# Side-chain changes in a minibinder against a bacterial aminoglycoside nucleotidyltransferase

The target was a bacterial aminoglycoside nucleotidyltransferase: MKSEDVLQIVTWLERAEIPVWLDGGWGVDALLSQQTRSHSDLDLVVRLEDAGQIEQTLAIYQFAIILNELPTRFVMKDANCRSVDFHTVQQDSSGQLIQVLQDGSPFHYPQDSLAGQGRIDSNVISCITPEAQMLCHTGYNPQAKDIHDVRLLQQYFNLPLPEEYVGVVTGSE

The starting minibinder had the sequence: QEPRDAFSAEDNRKLERIVRRMARALAAGDGREFRKLRAVLRLRLGEYTRAATEASPVYRRMRGEIEEFLR

Predicted complex (target, then binder):
Amino acid sequence: MKSEDVLQIVTWLERAEIPVWLDGGWGVDALLSQQTRSHSDLDLVVRLEDAGQIEQTLAIYQFAIILNELPTRFVMKDANCRSVDFHTVQQDSSGQLIQVLQDGSPFHYPQDSLAGQGRIDSNVISCITPEAQMLCHTGYNPQAKDIHDVRLLQQYFNLPLPEEYVGVVTGSE
Amino acid sequence: QEPRDAFSAEDNRKLERIVRRMARALAAGDGREFRKLRAVLRLRLGEYTRAATEASPVYRRMRGEIEEFLR
Repeated sequence: MKSEDVLQIVTWLERAEIPVWLDGGWGVDALLSQQTRSHSDLDLVVRLEDAGQIEQTLAIYQFAIILNELPTRFVMKDANCRSVDFHTVQQDSSGQLIQVLQDGSPFHYPQDSLAGQGRIDSNVISCITPEAQMLCHTGYNPQAKDIHDVRLLQQYFNLPLPEEYVGVVTGSE
Repeated sequence: QEPRDAFSAEDNRKLERIVRRMARALAAGDGREFRKLRAVLRLRLGEYTRAATEASPVYRRMRGEIEEFLR
């Protein structure tokens, strides 16, 4: 997934009046206003209520659903192997922002998680906040790309390390 | 809020369900789902006293997985 692919996909969705927020590795790089590594796919946070319109909009550009785990998420892929992982959000009965997980339980996003702004190739793009990124990057058995992203989030935004990264980020690479 | 001092039958069912889903997410390589479930599990266990958690029959049965997943 190249930066021009990210911009193209986001533009198609925004022109259809579908708000999107960069998540995952592209979201980290957007918050830093520079590409720090290669990314194979695009992660987006979207409203659950928009899932049907997202499918219809991207079907025009030959994307098809290859994984349906709604209400949690869905993945669309085109003929050129461009893959977009859509993580859905909704408000619960108290107005808090949640993603419903595969066990039916709510994952609560921190307040203002959808207020992030970043840049891809000098284009302003909505992102999840650095705080939400760190929460979503906390992982059991982190991979090299996870360690890379978490290190950058700590350094640039002065965020505390999740417990599972203590010693891994600061130790020998 | 004060920590709860016991797990209800429904509390125990929810605990077992989330731990089983964490195991499935891990086996499928779904790190994002696993991490979010882990955050939920941690917050949920924090709603109880340590004594209540250790008295839960589900927690006692699944302690190895729970401690590994929360490490």

All structures and binding outcomes were predicted, and none came from measurement.

## 1. Position 18, I to N

Changing I to N at position 18, in binder helix 1, sent computed binding far below that of the parent, the best design so far (here the starting one). I18 had packed against target D103, whereas the mutant could not be placed reliably on the target. Losing a nonpolar side chain may have loosened this region in the starting design, although the contacts established no cause.

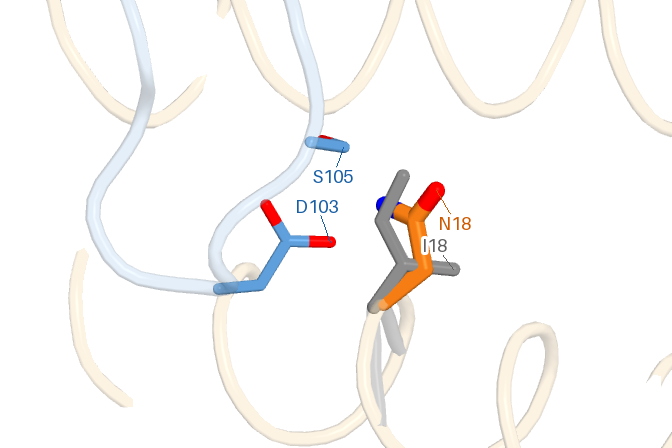
I to N at position 18, overlaid on the parent's pose, with the old side chain gray, the new one orange and target D103 and S105 blue. The close-ups each come from a single predicted structure, whose polar contacts are dashed; the text goes by what most predictions agree on, which may be fewer bonds.

## 2. Position 69, F to R

The mutant carrying F to R at position 69, in helix 4, ranked far worse. F69 had only grazed target Y140, yet its replacement left the binding mode uncertain. So slight a contact hardly explained the loss, and the ring may instead have supported the binder's own packing.

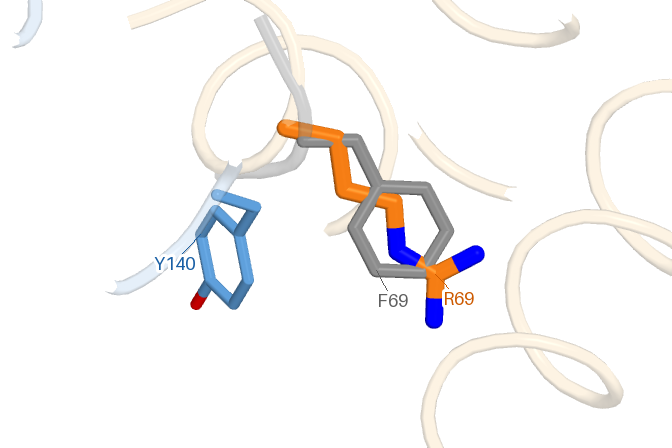
F to R at position 69, overlaid on the parent's pose beside target Y140.

## 3. Position 44, R to E

Changing R to E at position 44, in helix 2, was predicted to impair binding severely. R44 had made marginal contact with target S105, and no dependable complex emerged with E44. The reversed charge may have been unfavorable near the target segment bearing the acidic D103.

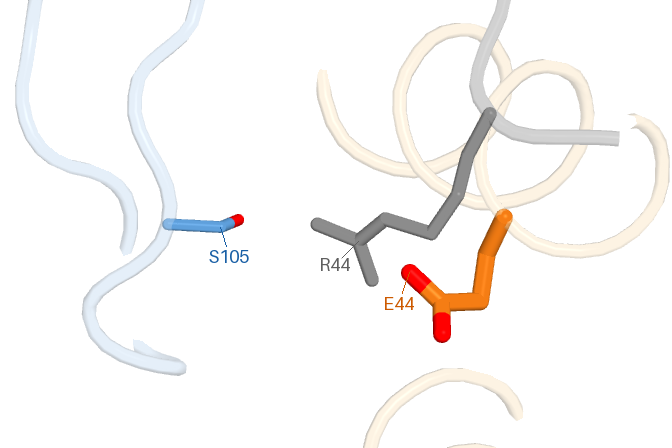
R to E at position 44, shown with target S105.

## 4. Position 37, L to D

With L to D at position 37, in helix 2, computed binding went down sharply. The leucine had rested against target L101 and D103, while the mutant had no well-defined placement. Aspartate probably removed a hydrophobic partner for L101 and also brought a like charge close to D103.

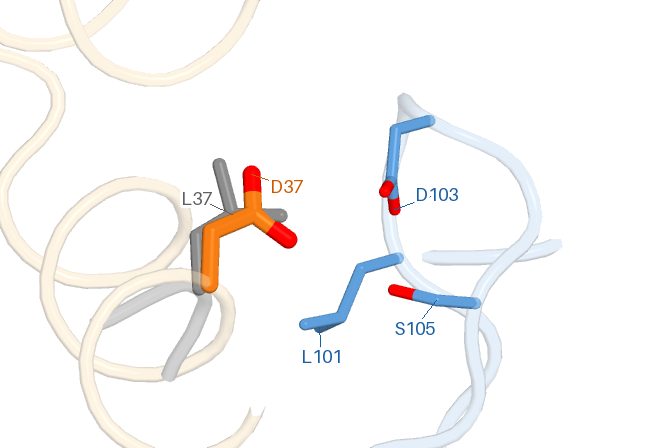
L to D at position 37, superimposed on the parent's pose with target L101, D103 and S105.

## 5. Position 26, L to F

The change of L to F at position 26, in helix 1, ranked worse than the parent. L26 had packed against target Y140, but the mutant's position was too uncertain for contacts to be assigned. Both side chains are hydrophobic, which suggested that the size or shape of the rigid ring was the difficulty.

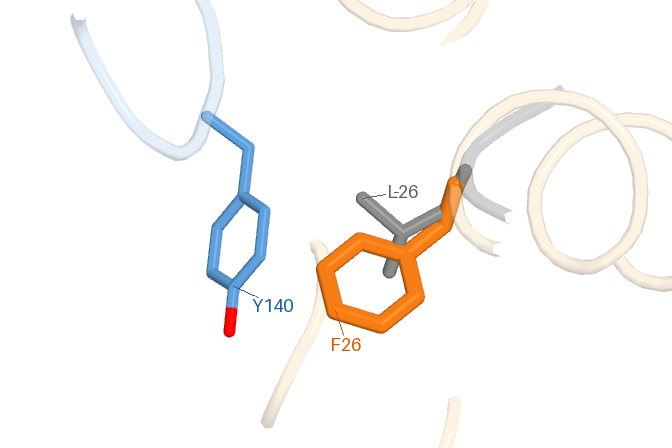
L to F at position 26, shown with target Y140.

## 6. Position 42, R to M

Changing R to M at position 42, in helix 2, was predicted to impair binding. R42 had no persistent contact with the target, and the mutant yielded no trustworthy pose. The contacts therefore did not explain the result, although the positive charge might have favored association with this acidic target from a distance.

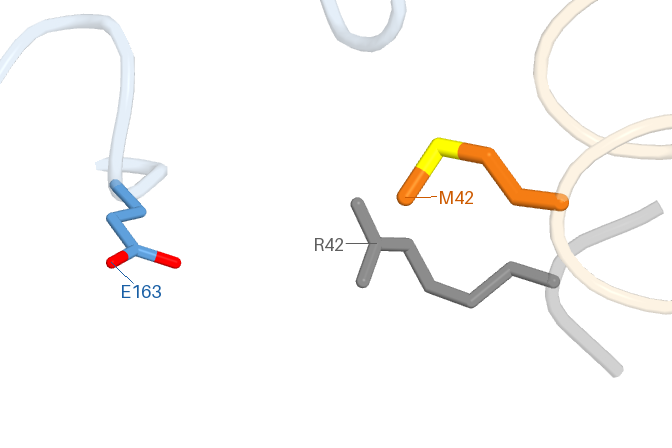
R to M at position 42, shown with target E163.

## 7. Position 36, K to R

After K to R at position 36, in helix 2, computed binding went down steeply. K36 had hydrogen-bonded to target Q99 and Y109 while packing against L101 and F107. Arginine preserved the charge but gave no reliable complex, suggesting that its broad guanidinium group could not fit where the slimmer lysine had served both polar and nonpolar partners.

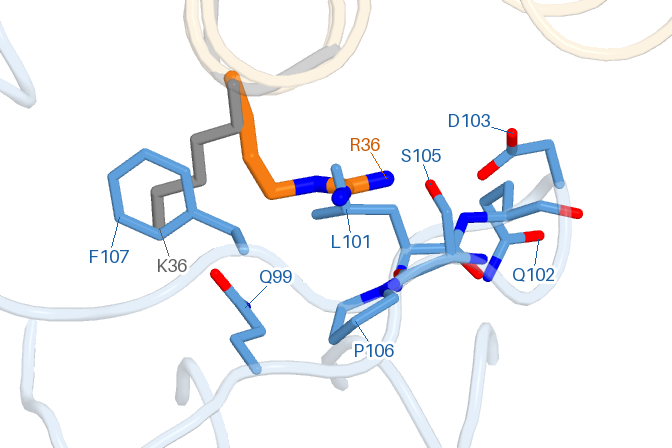
K to R at position 36, overlaid on the parent's pose among target residues including Q99, L101 and F107.

## 8. Position 40, V to Q

The mutant with V to Q at position 40, in helix 2, ranked far worse. V40 had lightly touched target L101, S105, P106 and F107, and with glutamine the binder's placement became doubtful. A compact nonpolar residue probably suited this largely hydrophobic patch better than a longer, polar one.

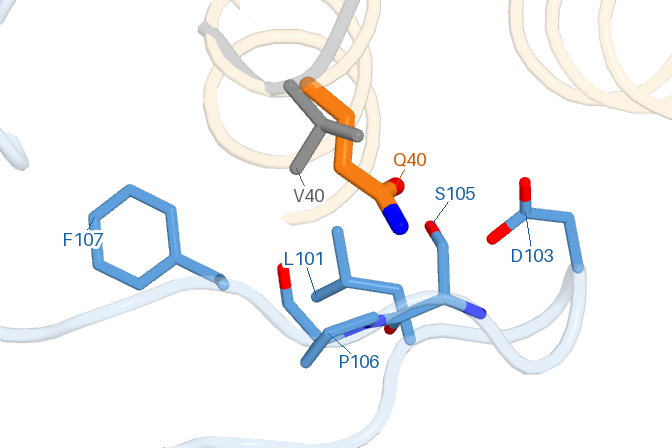
V to Q at position 40, superimposed on the parent's pose with target L101, D103, S105, P106 and F107.

## 9. Position 39, A to H

Changing A to H at position 39, in helix 2, was predicted to improve binding greatly. Alanine had scarcely reached target F107, whereas histidine packed against both F107 and L135. The imidazole ring appeared to cover hydrophobic surface that a methyl group had left unused. This mutant became the parent.

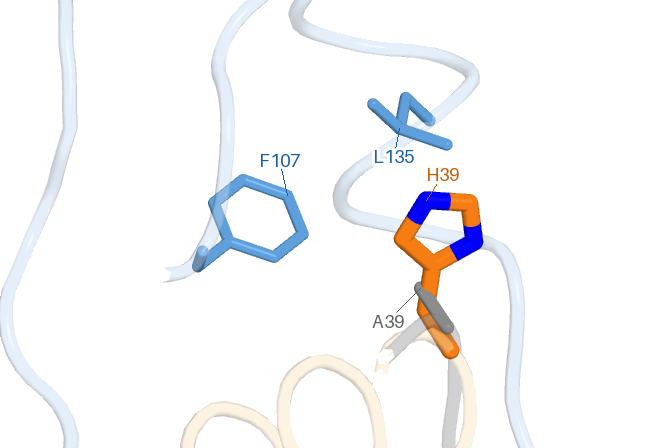
A to H at position 39, shown with target F107 and L135.

## 10. Position 44, R to K

With R to K at position 44, the design ranked worse than the new parent. R44 had brushed target D103 and S105, while K44 made no lasting contact. Elsewhere, binder V40 gained packing against S105 and binder I18 lost its packing against D103. Together with the earlier glutamate mutant, this suggested that both the charge and the reach of arginine were useful.

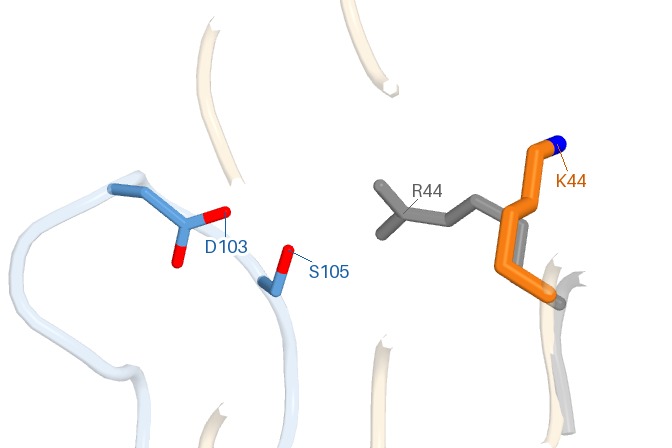
R to K at position 44, shown with target D103 and S105.

## 11. Position 18, I to N

When I to N at position 18 was made in the parent carrying H39, computed binding went up. The packing of I18 against target D103 gave way to a glancing contact from N18, which did not explain the gain. The same change had ranked far worse in the starting design, so its effect depended on the background. H39 may have anchored the binder well enough to make the isoleucine dispensable. N18 was carried forward.

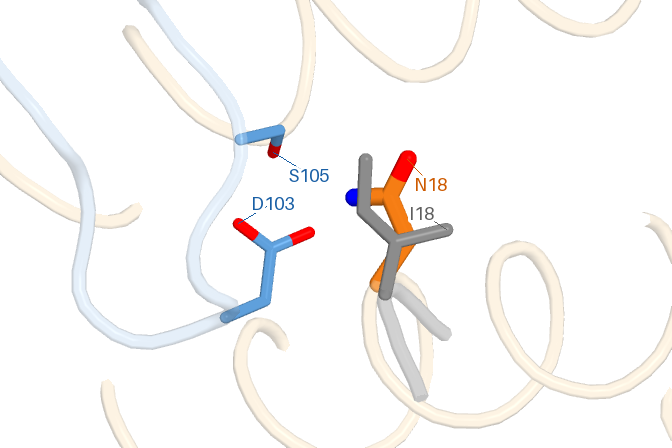
I to N at position 18, shown with target D103 and S105.

## 12. Position 21, R to A

The mutant bearing R to A at position 21, in helix 1, ranked better. R21 had hydrogen-bonded to the backbone of target Q102 and packed against Q102 and D103. A21 kept only the packing against D103, and binder R17 ceased to pack on that residue. The lost contacts did not account for the gain, but a small, helix-favoring side chain may have eased crowding against the target loop. This mutant became the parent.

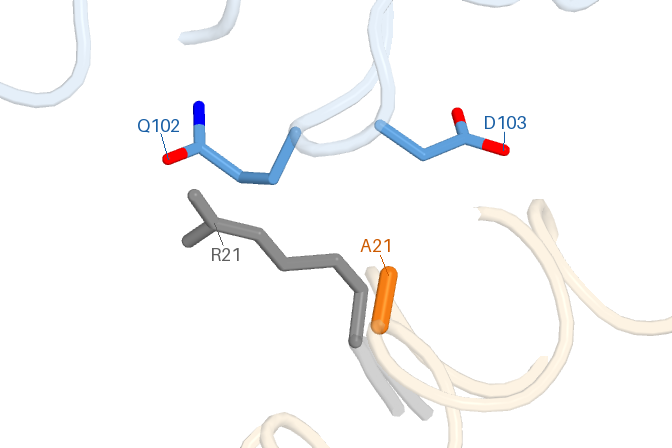
R to A at position 21, shown with target Q102 and D103.

## 13. Position 24, R to K

Changing R to K at position 24, in helix 1, left computed binding essentially unchanged. Neither side chain engaged the target consistently, so the exchange of one positive residue for another presumably had little to disturb. The parent was retained with R24.

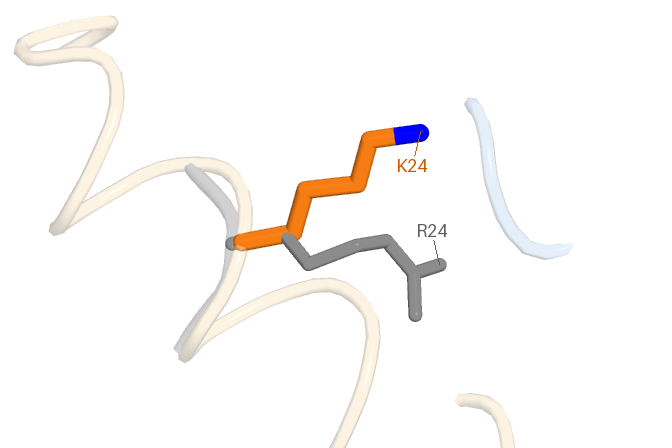
R to K at position 24, with no target residue near enough to be drawn.

## 14. Position 33, E to K

The change of E to K at position 33, in helix 2, was predicted to impair binding greatly. E33 had packed against target L101 and Q102 and hydrogen-bonded to the Q102 backbone, whereas the mutant lacked a credible binding mode. A lysine side chain cannot accept a hydrogen bond as glutamate does, and its charge may also have been repelled by the nearby target R73.

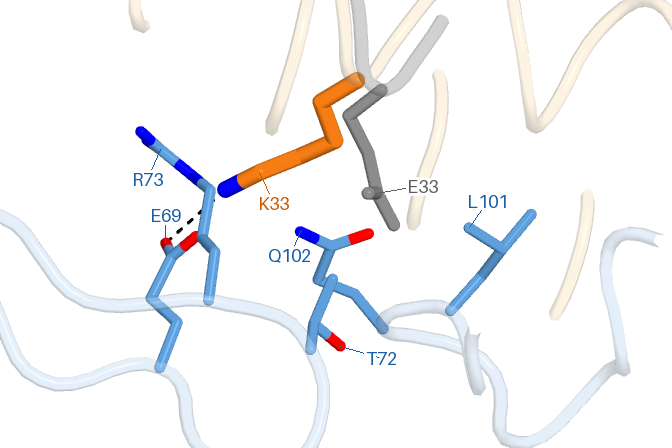
E to K at position 33, shown with target E69, T72, R73, L101 and Q102.

## 15. Position 32, R to E

With R to E at position 32, in helix 2, computed binding went down by a wide margin. In the parent, R32 formed salt bridges with target D23 and D43 and lay against H87. The mutant could not be positioned with confidence, most likely because glutamate turned attraction to these aspartates into repulsion.

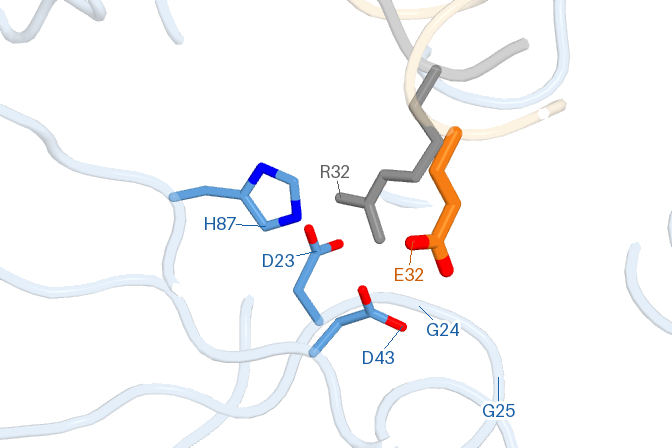
R to E at position 32, shown with target D23, G24, G25, D43 and H87.

## 16. Position 40, V to Y

The mutant with V to Y at position 40 ranked far worse. Valine had lightly touched target L101, S105, P106 and F107, whereas tyrosine packed against S105 and P106. Binder R44 gained a hydrogen bond to S105, and binder R32 gained packing against target C136 but lost its salt bridge with D43. The bulky ring may have shifted helix 2 at the expense of that ion pair. As with glutamine, the result pointed to limited room at position 40.

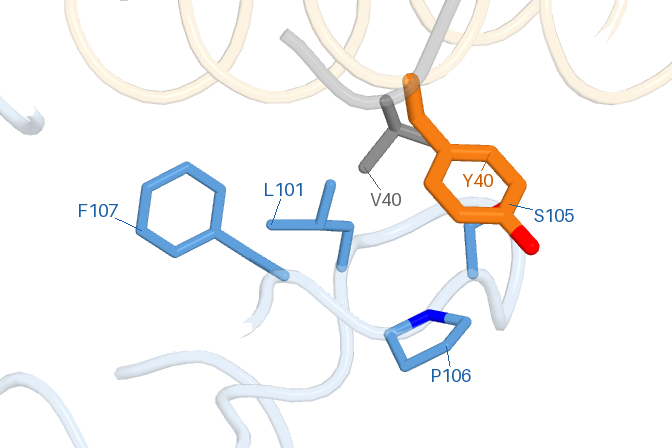
V to Y at position 40, shown with target L101, S105, P106 and F107.

## The resulting design and the target's preferences

The best design was mutant 12, which combined A to H at position 39, I to N at position 18 and R to A at position 21. It ranked far better than the start, and its interface was predicted with confidence.

Its sequence was: QEPRDAFSAEDNRKLERNVRAMARALAAGDGREFRKLRHVLRLRLGEYTRAATEASPVYRRMRGEIEEFLR

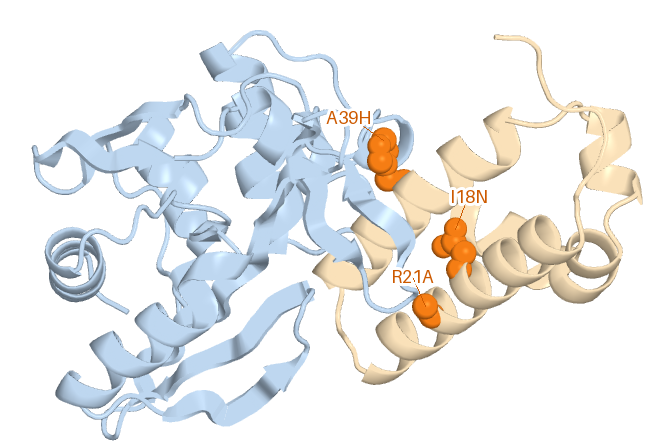
The whole final complex, with the target pale blue, the binder pale orange and the side chains that differ from the start as orange spheres.

The predictions favored an interface carried mainly by binder helix 2. This called for a positive R32 facing target D23 and D43, an acidic E33 at the backbone of target Q102, and lysine rather than arginine at position 36 to reach target Q99 and Y109. The target's hydrophobic L101, F107 and L135 were best matched by a nonpolar L37, the ring of H39 and a compact V40.

Around this core, binder L26, F34 and E68 packed against target Y140, and binder D30, R35 and R38 formed salt bridges with target R73, D146 and E164, respectively. Of these, only position 26 was varied, and leucine was preferred to phenylalanine. Beside target D103, the predictions favored asparagine at position 18 only once H39 was present, and a small alanine at position 21 in that background.

The changes predicted to be worth avoiding were charge reversals at positions 32, 33 and 44, an acidic residue at position 37, and larger side chains at position 40. The predictions also favored keeping binder R42, R44 and F69, even though these residues made little or no direct contact with the target.